# Fitting a helical minibinder to a response regulator

How can a binder cover a hydrophobic patch that is bordered by negative charge? This site, on a Cyanophyceae response regulator with CheY-like receiver, AAA-type ATPase and DNA-binding domains, sets valines, isoleucines and leucines beside glutamates and an aspartate. Nonpolar groups favor burial, whereas carboxylates need water or a polar partner.

Target sequence: MNDKLVLVVDDEITVREVVQICLEDLGGWRVLLAPSAQEGLKLAATEQPDAIVLDISMPGMDGFAFLDRLKKNPQSQSIPVVLLTAKALWFTPHQLQQLEVAGAISKPFNSLTLSQMIATMLGWE

Starting 88-residue minibinder: PPHLTRRERLAQWRREFALRTRMFARFVRRAFARLGRFLRDVARGEGGEGDPADRIRDFLRALGRSLVRVYLMLLPREFFEELARILQ

Predicted structure:
């Protein structure tokens, strides 16, 4: 399905824009960008994306607190999350299950495979 | 991959190069659209405070850093090292 809407939450403008381009050009998805956890929570609730790509290590807000608030809000609690973070290798499968995320992708990432990695983690084609 | 000829690997590399270049060009177009909007705001006295020359200088420095960083994210050294390996 090429009609997916993906919300990217990352405080770095260059990362947000590169991820957007990768997902749009190679994944064929529509992309929303949030520069902060606060904006990410707002967009998740109002726009109800099909998935969230989240940098859990954003400065200024604990990414774990972001996940908790996302899961406690009925407007966004069912939206699957994929982590895109420098700390991806620090998570065991058990920790990822406890966080209720679909997977984790490390930074730096491969720009040509990013959309396929996300699709695979989410069970998209 | 052990199942591709050198010609096939080179063709694949060329296709990837075209994709990475197109993505970088898209970033560049977006970056310069932001510059255009920024310059319009400065000309109208909008979008912030401070001396216009200082604001423009700071924006151009940030733009330059962004272009270098995004280039390296989309066209990294290891991609060109793969070309060298194919040509050996």
């Amino acid at each position: 399905m090429n009609d997916k809407l993906v919300l990217v939450v990352d405080d770095e403008i260059t990362v947000r824009e590169v991820v957007q381009i990768c997902l749009e050009d190679l994944g064929g998805w529509r992309v929303l960008l949030a520069p902060s956890a606060q904006e990410g929570l707002k967009l998740a609730a109002t726009e109800q994306p099909d998935a969230i790509v989240l940098d859990i290590s954003m400065p200024g807000m604990d990414g774990f607190a972001f996940l908790d608030r996302l899961k406690k809000n009925p407007q966004s609690q069912s939206i699957p999350v994929v982590l895109l973070t420098a700390k991806a290798l620090w998570f065991t499968p058990h920790q990822l299950q406890q966080l209720e995320v679909a997977g984790a992708i490390s930074k730096p990432f491969n720009s040509l495979t990013l959309s396929q990695m996300i699709a695979t983690m989410l069970g998209w084609e | 991959p052990p199942h591709l000829t050198r010609r096939e690997r080179l063709a694949q590399w060329r296709r990837e190069f075209a994709l990475r270049t197109r993505m970088f060009a898209r970033f560049v177009r977006r970056a310069f659209a932001r510059l255009g909007r920024f310059l319009r705001d400065v000309a109208r006295g909008e979008g912030g405070e401070g001396d216009p020359a200082d604001r423009i200088r700071d924006f151009l420095r940030a733009l330059g850093r962004s272009l270098v960083r995004v280039y390296l994210m989309l066209l990294p050294r290891e991609f060109f090292e793969e070309l060298a390996r194919i040509l050996q």

Every structure here, like every gain, loss or tie, is computed rather than measured. Each design makes substitutions in the baseline, the best binder so far, and is compared with it.

## R26N and R69K

Is binding gained or reduced with R26N and R69K?

Prediction: Greatly reduced. In the baseline, Arg26 on helix 1 forms salt bridges with target Glu24 and Asp25, while Arg69 on helix 2 pairs with target Glu12. The variant has no reliably modelled complex. Neutral asparagine cannot form salt bridges, but its effect cannot be separated from the lysine's.

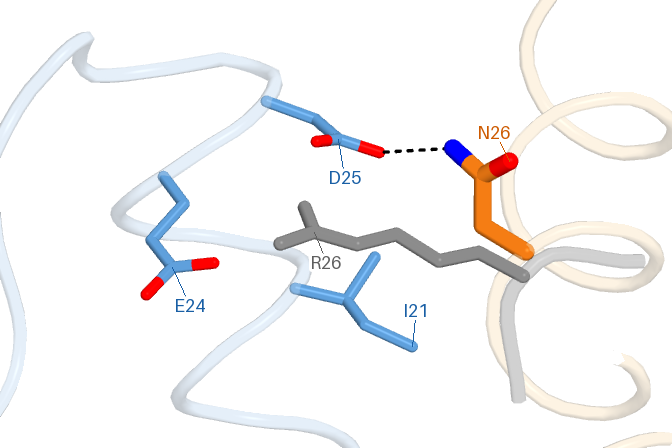
R26N, with the old side chain in gray, the new in orange, and target Ile21, Glu24 and Asp25 in blue. The close-ups each come from a single predicted structure, whose polar contacts are dashed; the discussion ignores those that don't recur across predictions.

## M73L

Is it true that M73L would leave binding unaffected?

Prediction: No, binding would drop sharply. Met73 on binder helix 2 rests against target Val15 and Val18, and with leucine the binder's placement becomes uncertain. Both side chains are hydrophobic, so methionine's slender, flexible shape may be what matters.

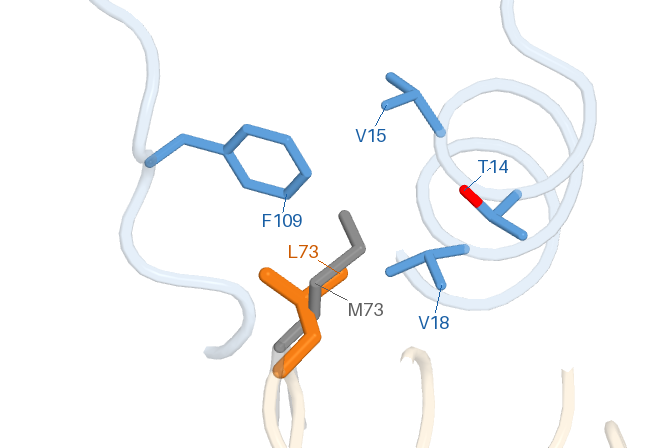
M73L beside target Thr14, Val15, Val18 and Phe109.

## E16W and L74H

Is the design with E16W and L74H a tighter or looser binder than the baseline?

Prediction: Much looser. Binder Glu16 lies against target Leu112, and binder Leu74 grazes target Val18 and Ser111. No dependable arrangement emerges once they are replaced. Tryptophan's bulk, histidine's polarity or both could be responsible.

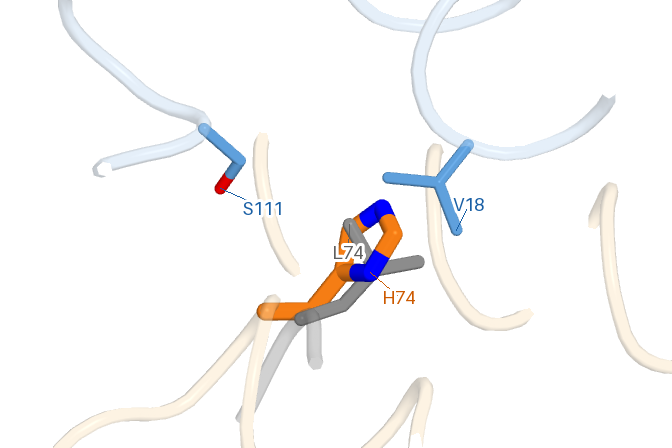
L74H near target Val18 and Ser111.

## R30M and L74F

Do R30M and L74F improve on the baseline?

Prediction: Yes, they are an improvement. Binder Arg30 hydrogen-bonds to target Gln20 and pairs with Glu24; Met30 instead lies against target Glu17 and Ile21. Binder Phe74 meets target Ser111 more fully than leucine does.

Nearby, binder Phe27 gains contact with target Thr14, Val18 and Ile21, while binder Val70 leaves Thr14. Better nonpolar packing plausibly outweighs the lost polar bonds, though neither substitution can take sole credit. Both carry forward.

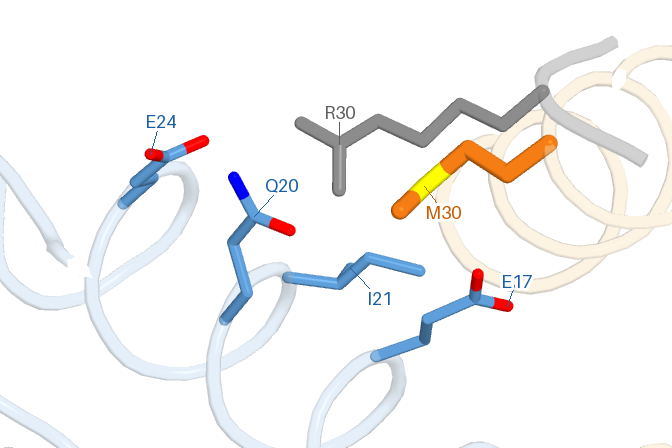
R30M among target Glu17, Gln20, Ile21 and Glu24.

## R26S

Could R26S weaken the interaction?

Prediction: Yes, it likely weakens it severely. Binder Ser26 still touches target Ile21, but the salt bridges to Glu24 and Asp25 disappear, and binder Met73 loses target Phe109. This acidic edge appears to need a long, positively charged partner.

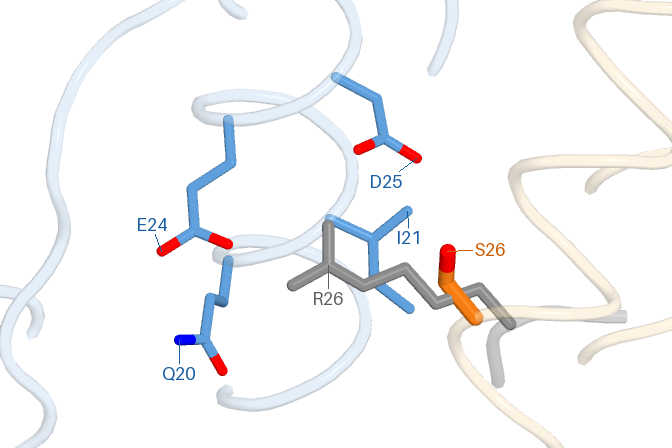
R26S facing target Gln20, Ile21, Glu24 and Asp25.

## R61E

Is R61E a gain-of-affinity substitution?

Prediction: No, affinity is essentially unchanged. Position 61 on binder helix 2 makes no lasting target contact with either side chain, which probably explains why reversing its charge is tolerated. Arg61 stays.

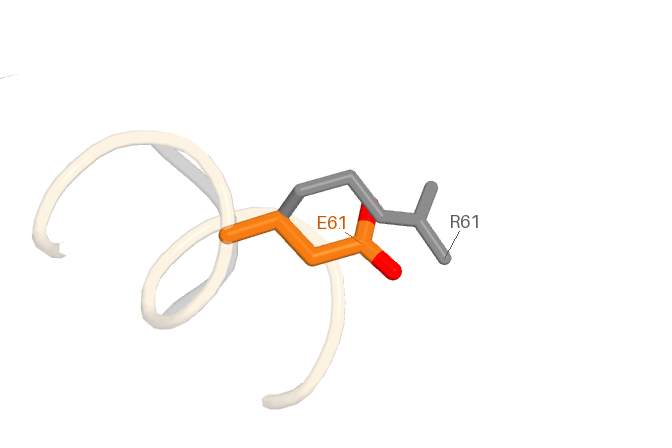
R61E, with no target residue close enough to draw.

## F27H

Does F27H increase or reduce binding?

Prediction: It reduces it. Phe27 on binder helix 1 covers target Thr14, Glu17, Val18 and Ile21. Histidine trades that packing for a hydrogen bond to Glu17, apparently too little compensation for the loss of a broad nonpolar ring.

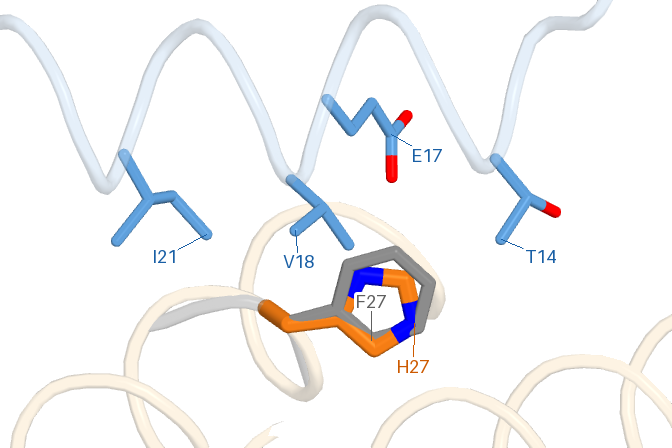
F27H beside target Thr14, Glu17, Val18 and Ile21.

## V70A

Would V70A leave binding unaffected?

Prediction: No, binding would rise. Val70 on binder helix 2 presses on target Val18, whereas alanine only brushes Thr14 and Val18. Its neighbors gain, however: binder Ser66 hydrogen-bonds to target Thr14, and binder Arg69 settles against the same residue. A smaller side chain may let the helix seat more comfortably. Ala70 joins the baseline.

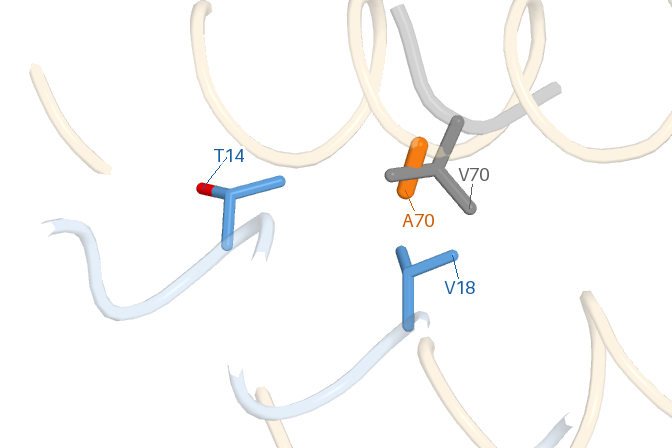
V70A opposite target Thr14 and Val18.

## F74I

Relative to the baseline, is the F74I design tighter or looser?

Prediction: Neither; affinity is about the same. Binder Phe74 reaches target Val18, Ile21 and Ser111, while isoleucine keeps only Val18. Gains elsewhere, including binder Met73 against target Val15, may offset the difference. Phe74 stays.

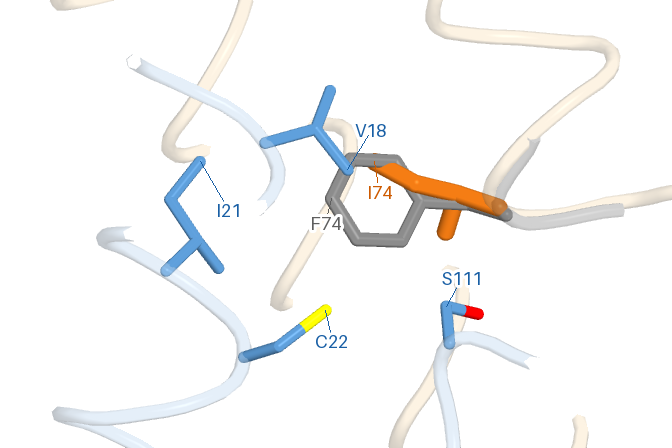
F74I near target Val18, Ile21, Cys22 and Ser111.

## S66L

Is the S66L design an improvement on the baseline?

Prediction: No, it is roughly equal. On binder helix 2, serine's hydrogen bond to target Thr14 gives way to leucine's nonpolar contact with target Ile13. The trade looks even, and Ser66 is retained.

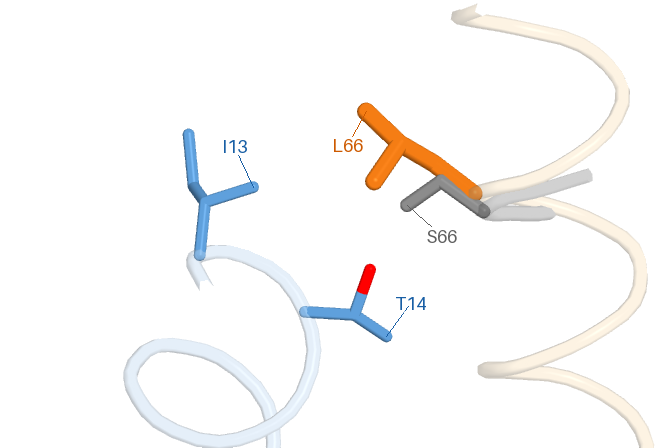
S66L alongside target Ile13 and Thr14.

## R26D and R69Q

Could R26D with R69Q weaken the interaction?

Prediction: Yes, probably by a wide margin. The baseline's arginines pair with target Glu24 and Asp25, and with Glu12, respectively; the variant cannot be placed with confidence. Aspartate would bring like charges together and glutamine removes a complementary charge, so either could contribute.

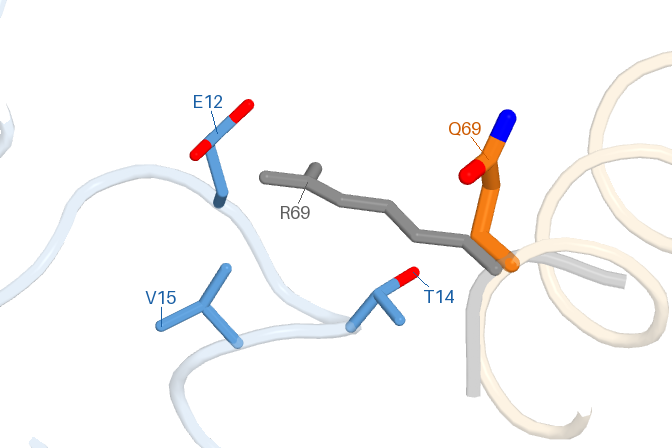
R69Q overlaid on the baseline's pose, near target Glu12, Thr14 and Val15.

## L19W and M30Y

Are L19W and M30Y a gain-of-affinity pair?

Prediction: No, they greatly reduce affinity. On binder helix 1, Leu19 meets target Leu26 and Leu112, and Met30 meets target Glu17 and Ile21. The variant yields no trustworthy complex. Bulky rings may crowd either spot, but their effects are not separated.

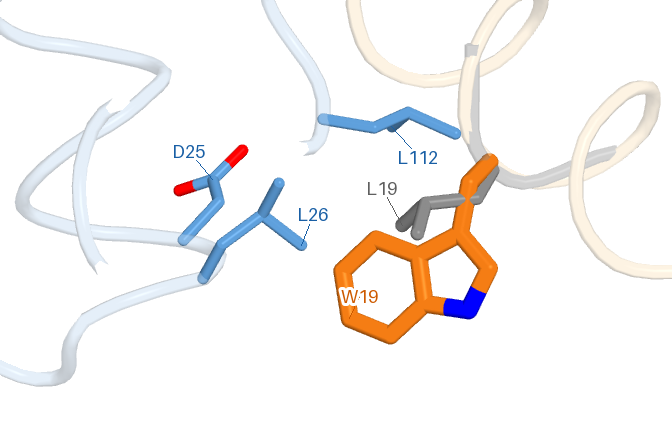
L19W superimposed on the baseline's pose, with target Asp25, Leu26 and Leu112.

## F74L

Is binding gained or reduced with F74L?

Prediction: Neither; it is about unchanged. Like isoleucine, binder Leu74 keeps target Val18 but gives up Ile21 and Ser111. The ring seems dispensable, hinting that R30M drives the earlier paired gain, although position 70 now differs too. The baseline keeps Phe74.

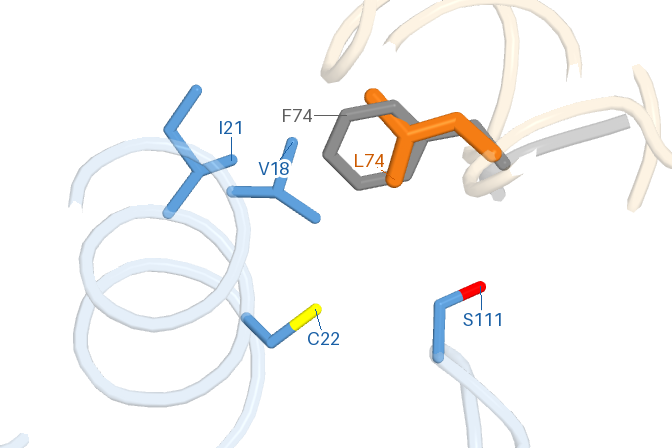
F74L beside target Val18, Ile21, Cys22 and Ser111.

## E16K and A70L

Is it true that E16K with A70L would leave binding unaffected?

Prediction: No, binding would fall steeply. In the baseline, Glu16 touches target Leu112 and Ala70 skims target Thr14 and Val18. The variant's position is too uncertain to show whether charge reversal or added bulk is at fault.

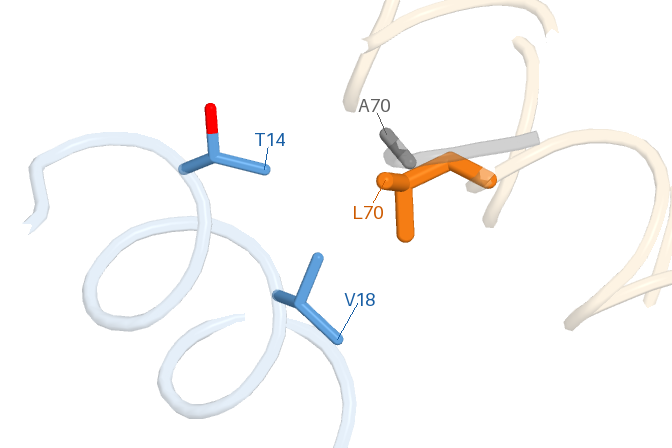
A70L facing target Thr14 and Val18.

## E16F

Does E16F make a tighter or a looser binder?

Prediction: Neither; it roughly matches the baseline. Both side chains reach from binder helix 1 to target Leu112, suggesting that this contact does not need a negative charge. Glu16 stays.

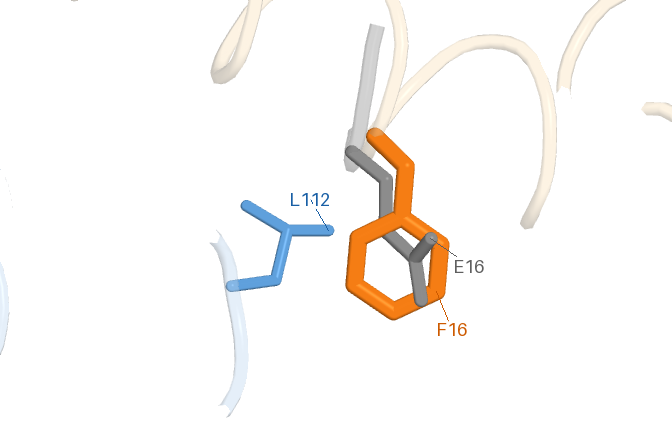
E16F next to target Leu112.

## F27Y

Would F27Y improve on the baseline?

Prediction: No, the two are about level. Binder Tyr27 preserves phenylalanine's packing against target Thr14, Glu17, Val18 and Ile21. Taken with the histidine result, this suggests that the six-membered ring matters and the hydroxyl adds little. Phe27 remains.

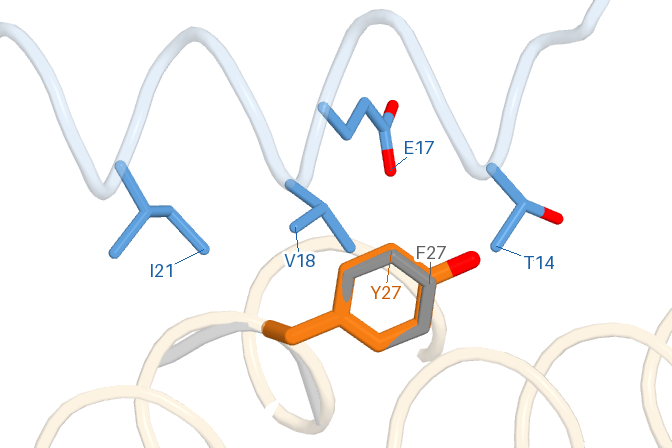
F27Y among target Thr14, Glu17, Val18 and Ile21.

## A70L

Could A70L alone weaken the interaction?

Prediction: Yes, it likely weakens it greatly. Leucine touches target Thr14 and Val18 more fully than alanine, but binder Ser66, Met73 and Phe74 lose their respective contacts with target Thr14, Phe109 and Ile21. It may wedge helix 2 away, which could explain the E16K pairing without any harm from lysine.

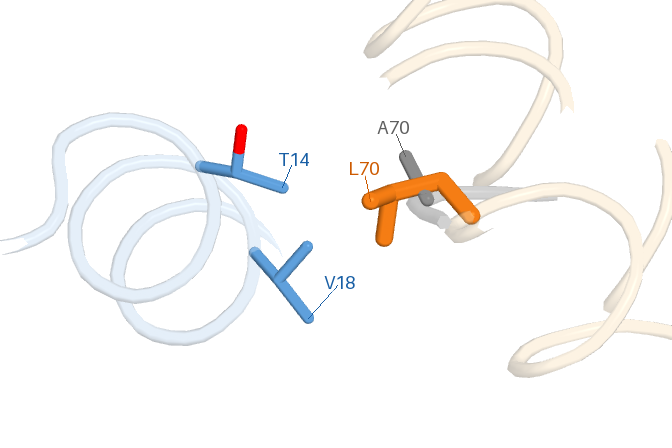
A70L opposite target Thr14 and Val18.

## L19E and A33R

Do L19E and A33R raise affinity?

Prediction: No, affinity hardly changes. Binder Glu19 keeps leucine's contacts with target Leu26 and Leu112, presumably through its methylene groups. Binder position 33 has no persistent target contact before or after. Neither substitution is kept.

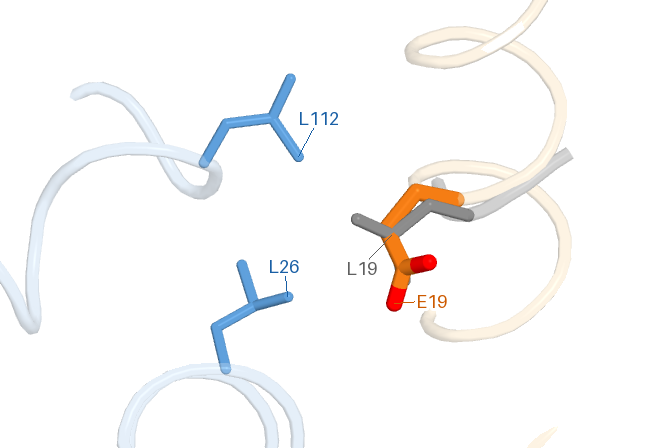
L19E near target Leu26 and Leu112.

## A70Y

Is binding gained or reduced with A70Y?

Prediction: Strongly reduced. Tyrosine presses on target Thr14 and Val18, which alanine only skims. Despite some new contacts elsewhere, binder Leu19, Phe27 and Ser66 lose their respective contacts with target Leu112, Glu17 and Thr14. Bulk here again seems to unsettle the wider interface.

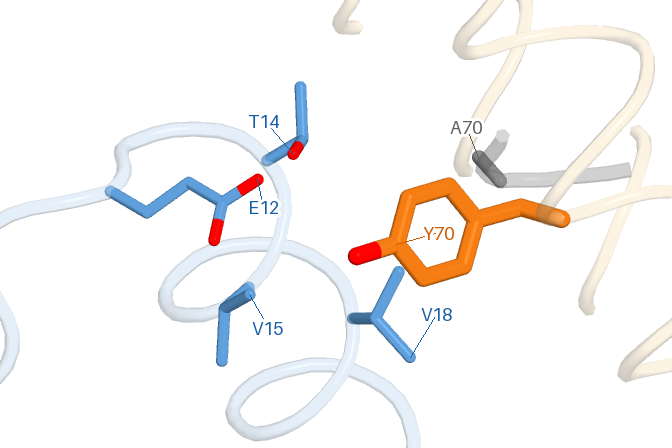
A70Y beside target Glu12, Thr14, Val15 and Val18.

## Which design ranks highest?

The design carrying R30M, L74F and V70A ranks highest. It is predicted to bind far better than the start, with a confidently modelled interface.

Its sequence: PPHLTRRERLAQWRREFALRTRMFARFVRMAFARLGRFLRDVARGEGGEGDPADRIRDFLRALGRSLVRAYLMFLPREFFEELARILQ

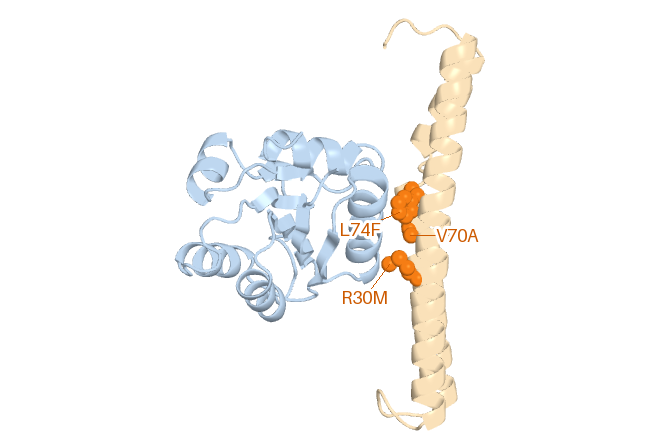
The final complex, with the target pale blue, the binder pale orange, and the R30M, V70A and L74F side chains as orange spheres.

## What does this target want from a binder?

The predictions favor a nonpolar center flanked by positive charge. On binder helix 1, Leu19, Met23 and Met30 cover the target surface around Ile21, Leu26 and Leu112, with phenylalanine or tyrosine at binder position 27. On helix 2, Met73 reaches target Val18 and Phe109, and position 74 accepts phenylalanine, leucine or isoleucine.

At the rim, binder Arg26 pairs with target Glu24 and Asp25, and every replacement tried there fares badly. Binder Arg34 and Arg69 pair with target Glu17 and Glu12, though neither is tested alone. Binder positions 16, 19, 33, 61 and 66 tolerate at least some change.

The predictions argue against removing the binder's charge at 26, or placing histidine at 27 or leucine at 73. They also favor keeping position 70 small: alanine outranks valine, and leucine and tyrosine fall far behind despite touching more of the target.